A protein surface that mixes oily side chains with polar and charged ones poses a double problem: a binder must cover the nonpolar parts while leaving the polar groups with partners or access to water. The surface in question belonged to cellular retinoic acid-binding protein 1, and the binder was an 87-residue miniprotein.

Target sequence: MVDAFCATWKLVDSENFDEYMKALGVGFATRQVGNVTKPTVIISQEGDKVVIRTQSTFKNTEIAFKLGEEFDEATADDRNCKSTVTLEEDKLVHVQKWDGKETKFVREIKDGKLIMNLTFEDIHAVRTYEKA

Starting binder: EDRLTVAAVRDEDDEEVYLALELRGEDGSVLFEAFFEFVIDDDDYEEYVDEFLDEVKDHLSEDVREVVKSYFLKQYGKKFYLAEIAV

Predicted structure:
């Protein structure tokens, strides 16, 4: 159920995120900003839409989508993606596609924390959030 | 012309400031990168900026360092700053 994801989440841990950003082509100065910011992620539901707001000192973004329906997503690192979010075995699976490339975020609730697994090519990063 | 990316971030939780520079040549090659962090009391910001710019003086002309300094000082009260400068 998406209900388990609906909360305000604050980043508390990050592993290998610099390598993930580097693989995406994010420049050095911008990666340093990304490495030190601790975003707040607000996940909510309105009817059949899910809304994810990310707030940070770097950028604020918002996406709204229906599960299983492709949507256009402009990312914080200035990619324009065709994206799809699905719920698979209680995991929120977010796929972004652009320029023939693909990256994937898998969000799950584990021990009351939001665990986000990011993959791009053979790079794997983990970002962990706690309820605010 | 070469491109200099200038970034500054103030961490809300820890009162830390992060300064970063990346210089790229016309061909996109990275010529130099620098990163500096410090914990701020309000009166010390300019001194830390001067320290950072002194550390990179072999990579940036005096004129460029003065422009970068003015950018860092003007943005002190903001949580985030990012700009690109042709040099």
């Amino acid at each position: 159920m998406v209900d388990a994801f609906c909360a305000t989440w604050k980043l508390v841990d990050s592993e290998n995120f610099d390598e993930y950003m580097k693989a995406l082509g994010v420049g050095f100065a911008t990666r340093q900003v990304g490495n030190v910011t601790k975003p707040t992620v607000i996940i909510s539901q309105e009817g059949d839409k899910v809304v994810i707001r990310t707030q940070s000192t770097f950028k604020n973004t918002e996406i709204a989508f229906k599960l299983g329906e492709e949507f256009d997503e402009a990312t914080a690192d200035d990619r324009n993606c065709k994206s799809t979010v699905t719920l698979e075995e209680d995991k929120l699976v977010h796929v972004q596609k652009w320029d023939g490339k693909e990256t994937k975020f898998v969000r799950e609730i584990k021990d009351g924390k939001l665990i986000m697994n990011l993959t791009f090519e053979d790079i794997h990063a983990v970002r962990t959030y706690e309820k605010a | 012309e070469d491109r200099l990316t200038v970034a500054a971030v103030r961490d809300e939780d820890d009162e830390e400031v992060y300064l970063a520079l990346e210089l790229r040549g016309e061909d996109g090659s990275v010529l130099f990168e620098a990163f500096f962090e410090f914990v701020i009391d309000d009166d010390d910001y300019e001194e830390y900026v001067d320290e950072f710019l002194d550390e990179v003086k072999d990579h940036l002309s005096e004129d460029v360092r003065e422009v970068v300094k003015s950018y860092f000082l003007k943005q002190y009260g903001k949580k985030f700053y990012l700009a690109e400068i042709a040099v």

All structures and effects on binding described here came from a prediction model, with nothing measured at the bench. Each step made replacements in the binder and was compared with the baseline, the best design up to that point. The first baseline was the starting binder, which the model could not place reliably on the target.

Step 1, with aspartate in place of Ala7 and asparagine in place of Arg10, underperformed in silico. Both positions lay on the binder's first strand. The pair made that strand more negative, but the docking remained uncertain, so no contact could explain the drop.

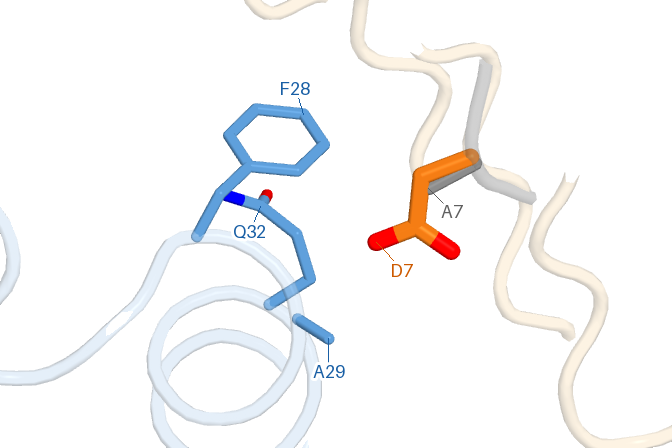
Aspartate in place of Ala7 near target Phe28, Ala29 and Gln32, with the old binder laid onto the new pose; the old side chain is gray, the new one orange and target residues blue. In every panel, a dashed line is a polar contact in that particular model; the discussion ignores those that don't recur across predictions.

Step 2 put lysine in place of Arg10 and proline in place of Val30, and ranked about level with the baseline. The lysine kept the positive charge and only grazed target Thr57, while the proline, in a loop, made no lasting contact. Neither was kept.

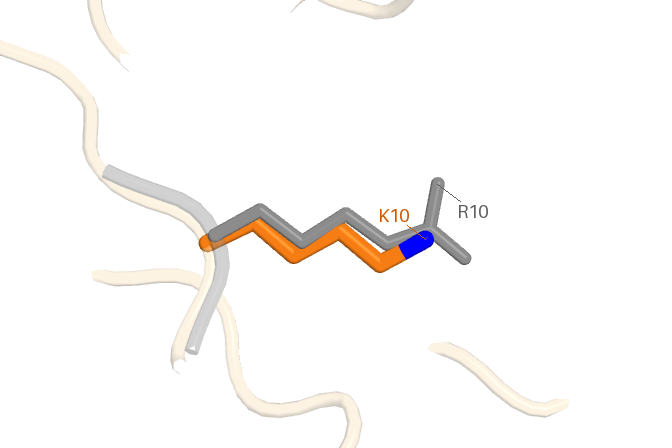
Lysine in place of Arg10, with no target residue close enough to draw.

Tyrosine in place of Ala7 and histidine in place of Phe35 ranked lower in step 3. The first strand gained a bulky ring and the third a more polar one, without a dependable pose emerging.

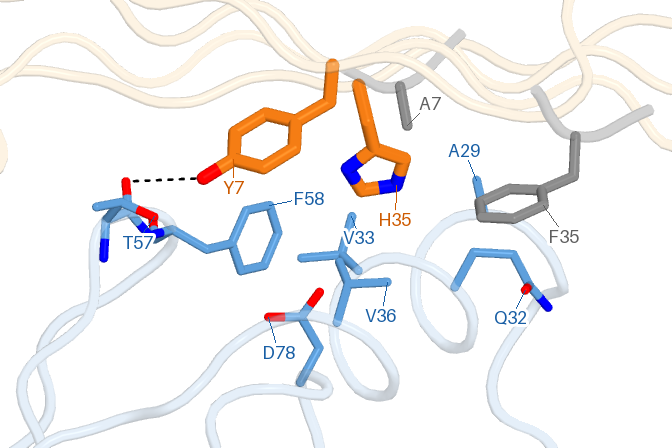
Tyrosine in place of Ala7 and histidine in place of Phe35, with target residues including Ala29, Gln32, Val33 and Phe58.

In step 4, glutamate in place of Asp14 and asparagine in place of Glu22 underperformed in silico. A loop acid grew longer and the second strand lost a charge, but the binder's position was still too uncertain to suggest a cause.

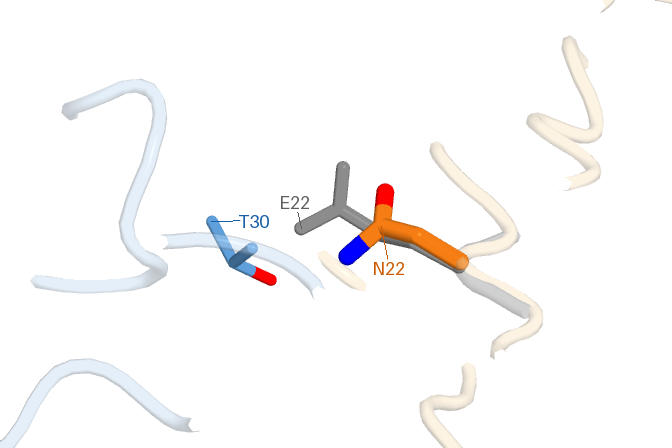
Asparagine in place of Glu22 near target Thr30, with the old binder laid onto the new pose.

Step 5 combined phenylalanine in place of Tyr18 with threonine in place of Glu33, and ranked lower. Removing a hydroxyl from the second strand and a charge from the third left the placement unresolved.

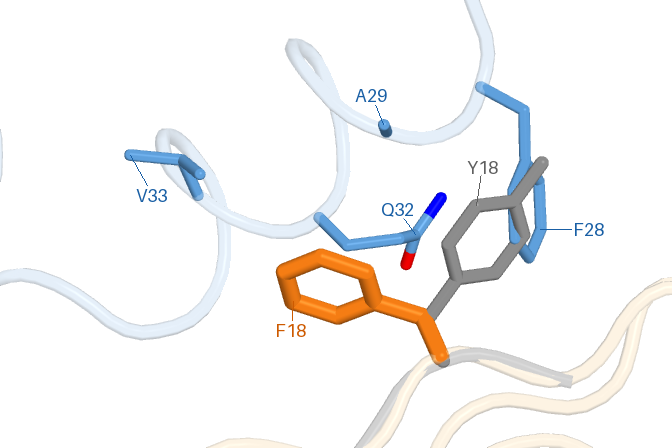
Phenylalanine in place of Tyr18 near target Phe28, Ala29, Gln32 and Val33, with the old binder laid onto the new pose.

With tyrosine in place of Leu21 and phenylalanine in place of Leu82, step 6 ranked below the baseline. Aromatic rings on the second and fourth strands offered more surface for packing, yet no trustworthy interface formed.

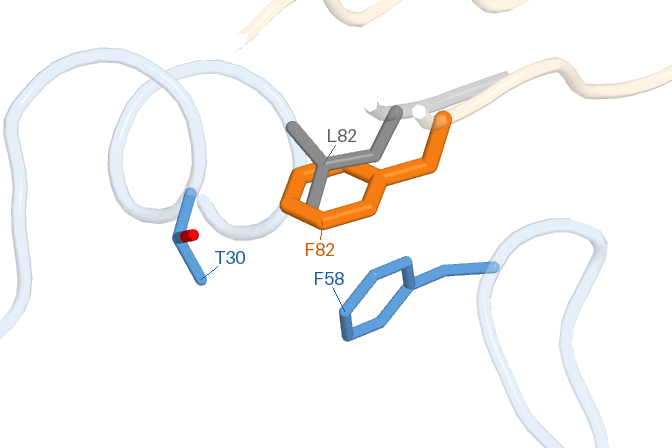
Phenylalanine in place of Leu82, with target Thr30 and Phe58.

Step 7, with serine in place of Asp11 and arginine in place of Tyr18, outperformed the baseline in silico by a wide margin. The binder now had a defined pose. Arg18 hydrogen-bonded to target Gln32 and lay against both that residue and target Val36, while Ser11, in a loop, brushed target Val36, Lys38 and Thr57.

Arginine plausibly suited this patch because its hydrocarbon stem can cover a valine while its tip donates hydrogen bonds to an amide. The replacements arrived together, however, so neither could claim the gain alone. Both entered the new baseline.

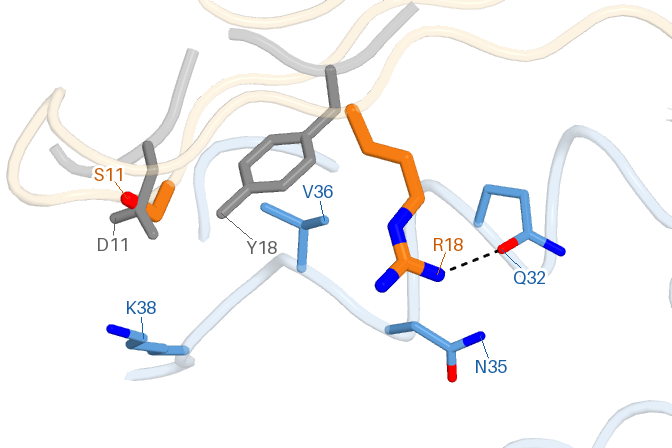
Arginine in place of Tyr18 and serine in place of Asp11, with target Gln32, Asn35, Val36 and Lys38.

Asparagine in place of Arg10 and valine in place of Glu33 ranked far lower in step 8. The backbone of Arg10 had hydrogen-bonded to target Thr57, whereas the asparagine held no stable contact. The valine still rested on target Phe28, as the glutamate had. Nearby, binder Glu12 gave up its packing on target Thr37 and Lys38 and its bond to the Lys38 backbone, forming a salt bridge with that lysine instead. This rearrangement may have cost more than new packing by binder Val9 and Ala20 returned.

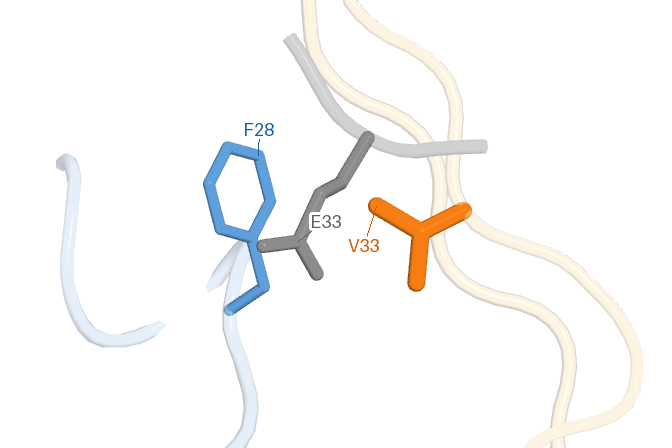
Valine in place of Glu33, with target Phe28.

Step 9 introduced glutamine in place of Glu12 and lysine in place of Glu33, and underperformed badly in silico. Glu12 had nestled against target Thr37, Lys38, Ser56 and Thr57, bonding to the backbones of Lys38 and Thr57, and Glu33 had lain on target Phe28. With one charge erased and the other reversed, the model no longer placed the binder reliably. One or both acids probably mattered.

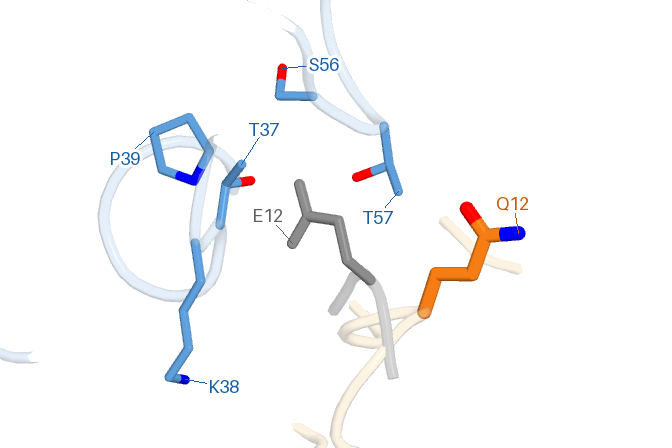
Glutamine in place of Glu12, with target Thr37, Lys38, Pro39, Ser56 and Thr57.

In step 10, methionine in place of Glu16 and isoleucine in place of Glu22 ranked far below the baseline. These second-strand glutamates had touched target Val36 and Phe28, respectively. Oily substitutes might seem natural beside such partners, yet the defined pose disappeared. The side-chain packing alone did not explain why.

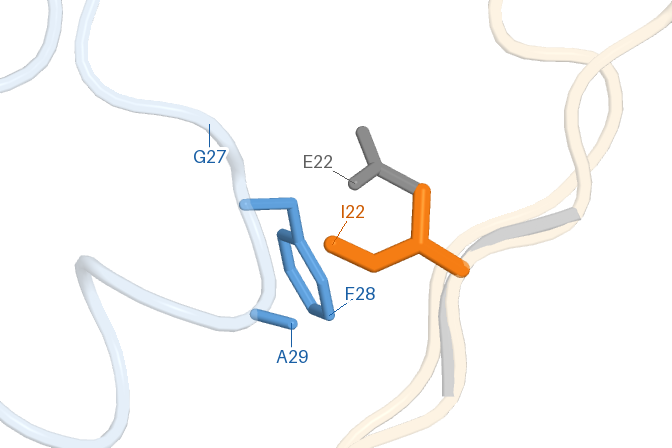
Isoleucine in place of Glu22 near target Gly27, Phe28 and Ala29, with the variant laid onto the earlier design's pose.

Step 11, with phenylalanine in place of Glu16 and valine in place of Phe80, outperformed the baseline in silico. Phe16 covered target Val36 with a nonpolar ring where an acid had been. On the fourth strand, the smaller Val80 kept the packing on target Val33 and Phe58 and added Thr57, perhaps by allowing a closer fit. Binder Leu82 reached target Ala29, and Glu12 traded its contact with target Thr37 and its backbone bonds for a salt bridge to target Lys10.

Both replacements were carried forward. Since position 16 could evidently do without its charge, suspicion for the preceding result shifted toward the isoleucine at 22.

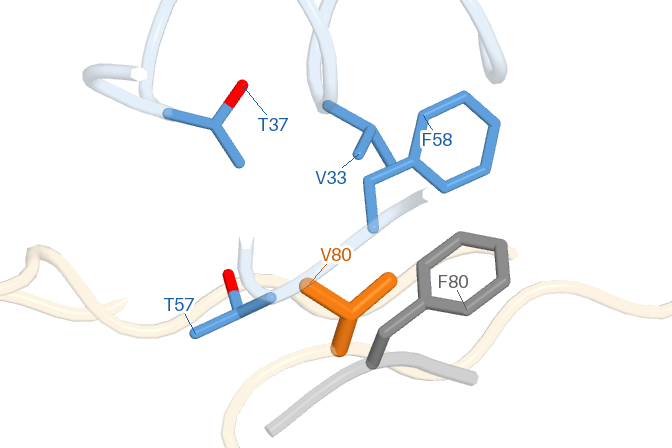
Valine in place of Phe80, with target Val33, Thr37, Thr57 and Phe58.

Methionine in place of Phe35 and arginine in place of Tyr48 ranked higher in step 12. Phe35 had leaned on target Phe28 and Gln32, and the flexible methionine retained Phe28. Position 48, in the binder's first helix, had no persistent target contact before or after. Binder Leu82 left target Ala29, while Glu22 gained a hydrogen bond to that residue's backbone, which may have helped. The pair joined the baseline.

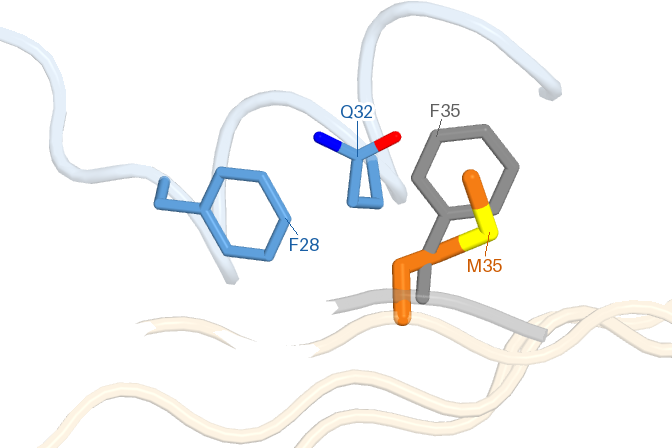
Methionine in place of Phe35, with target Phe28 and Gln32.

Step 13 placed aspartate in place of Glu12 and tyrosine in place of Glu33, and underperformed in silico. The shorter acid lost the salt bridge to target Lys10, instead touching target Thr37 and hydrogen-bonding with Val36, Lys38 and Thr57. The tyrosine stayed on target Phe28 and added bonds to target Asp18 and Gln32. However, the pose moved: binder Thr5 and Ala7 slid from target Ala29 toward Phe28, and Val9 left target Val33. The extra polar contacts apparently did not make up for the altered seating.

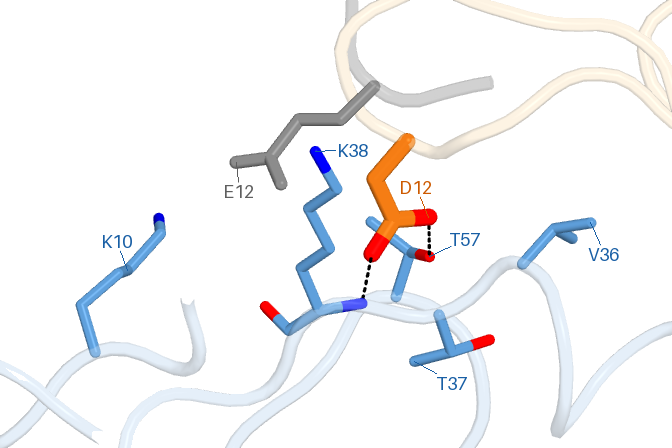
Aspartate in place of Glu12, with target Lys10, Val36, Thr37, Lys38 and Thr57.

With lysine in place of Ala34 and isoleucine in place of Leu82, step 14 ranked far lower. Ala34, on the third strand, had just skimmed target Phe28, and the lysine found no steady partner. Leu82 had packed against target Thr30 and Phe58, whereas the isoleucine met Ala29. The binder shifted again, and its first strand lost the same contacts with target Ala29 and Val33.

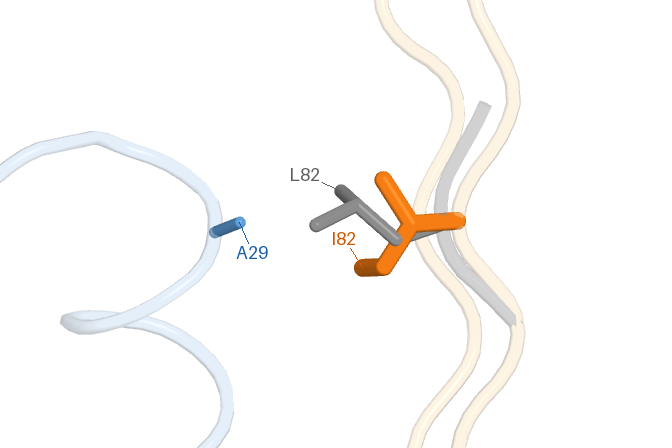
Isoleucine in place of Leu82 near target Ala29, with the old binder laid onto the new pose.

Step 15, with aspartate in place of Glu22 and isoleucine in place of Leu82, left the ranking essentially unchanged. Asp22 lost touch with target Gly27 but kept the packing on Phe28 and the bonds to the Phe28 and Ala29 backbones. Ile82 now sat against target Val33 and Phe58. Binder Arg18 switched from the side chain of target Gln32 to its backbone and left Val36. The baseline stayed, and the tolerance of isoleucine here pointed to Lys34 as the likelier trouble in step 14.

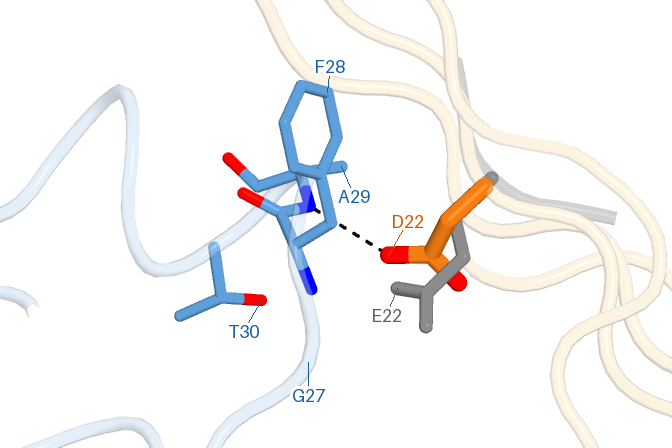
Aspartate in place of Glu22, with target Gly27, Phe28, Ala29 and Thr30.

In step 16, aspartate in place of Glu22 and proline in place of Lys79 outperformed the baseline in silico. Asp22 again bonded to the backbones of target Phe28 and Ala29, at the start of a helix, where exposed amide groups welcome a carboxylate. Pro79 lay on target Thr57, as the lysine had. The contacts gave no clear reason for the gain, although proline may have stiffened the loop leading into Val80. Both replacements were kept.

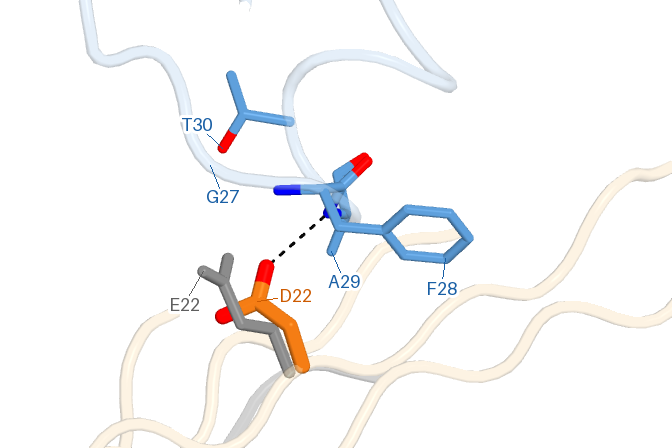
Aspartate in place of Glu22, shown with target Gly27, Phe28, Ala29 and Thr30.

This design was the best overall, ranking far above the start with a confidently predicted interface. It carried Ser11, Phe16, Arg18, Asp22, Met35, Arg48, Pro79 and Val80.

Final binder: EDRLTVAAVRSEDDEFVRLALDLRGEDGSVLFEAMFEFVIDDDDYEERVDEFLDEVKDHLSEDVREVVKSYFLKQYGKPVYLAEIAV

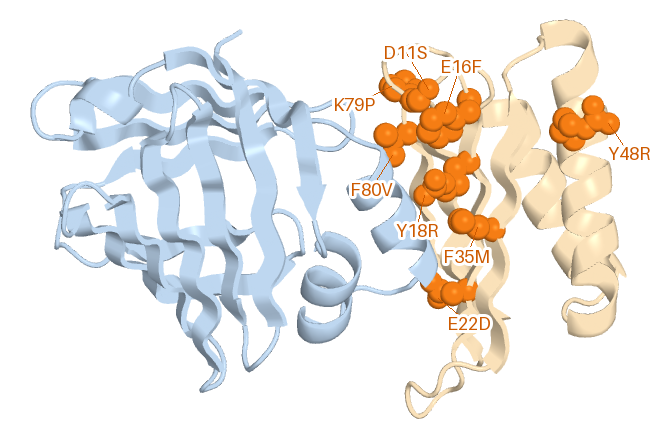
The whole final complex, with the target pale blue, the binder pale orange and side chains that differ from the start as orange spheres.

For this target, the predictions favored a binder sheet laid across the helical stretch from Phe28 to Val36. Small binder residues, Thr5, Ala7 and Ala20, fitted over target Ala29. Nonpolar Val9 and Phe16 covered target Val36, while Val80 and Leu82 met target Phe58, with Pro79 beside target Thr57. Binder Glu33 and Met35 flanked target Phe28, and Met35 also touched Gln32 in the final model.

Around this packing, the predictions favored arginine at binder position 18 for target Gln32, an acid at 22 for the backbone at the helix start, and glutamate at 12 for target Lys10. They disfavored variants that replaced Glu12 or Glu33, removed the acid at 22, put lysine at 34, or slid the first strand off target Ala29 and Val33. Because every replacement was tried with a partner, these preferences remain inferences about combinations.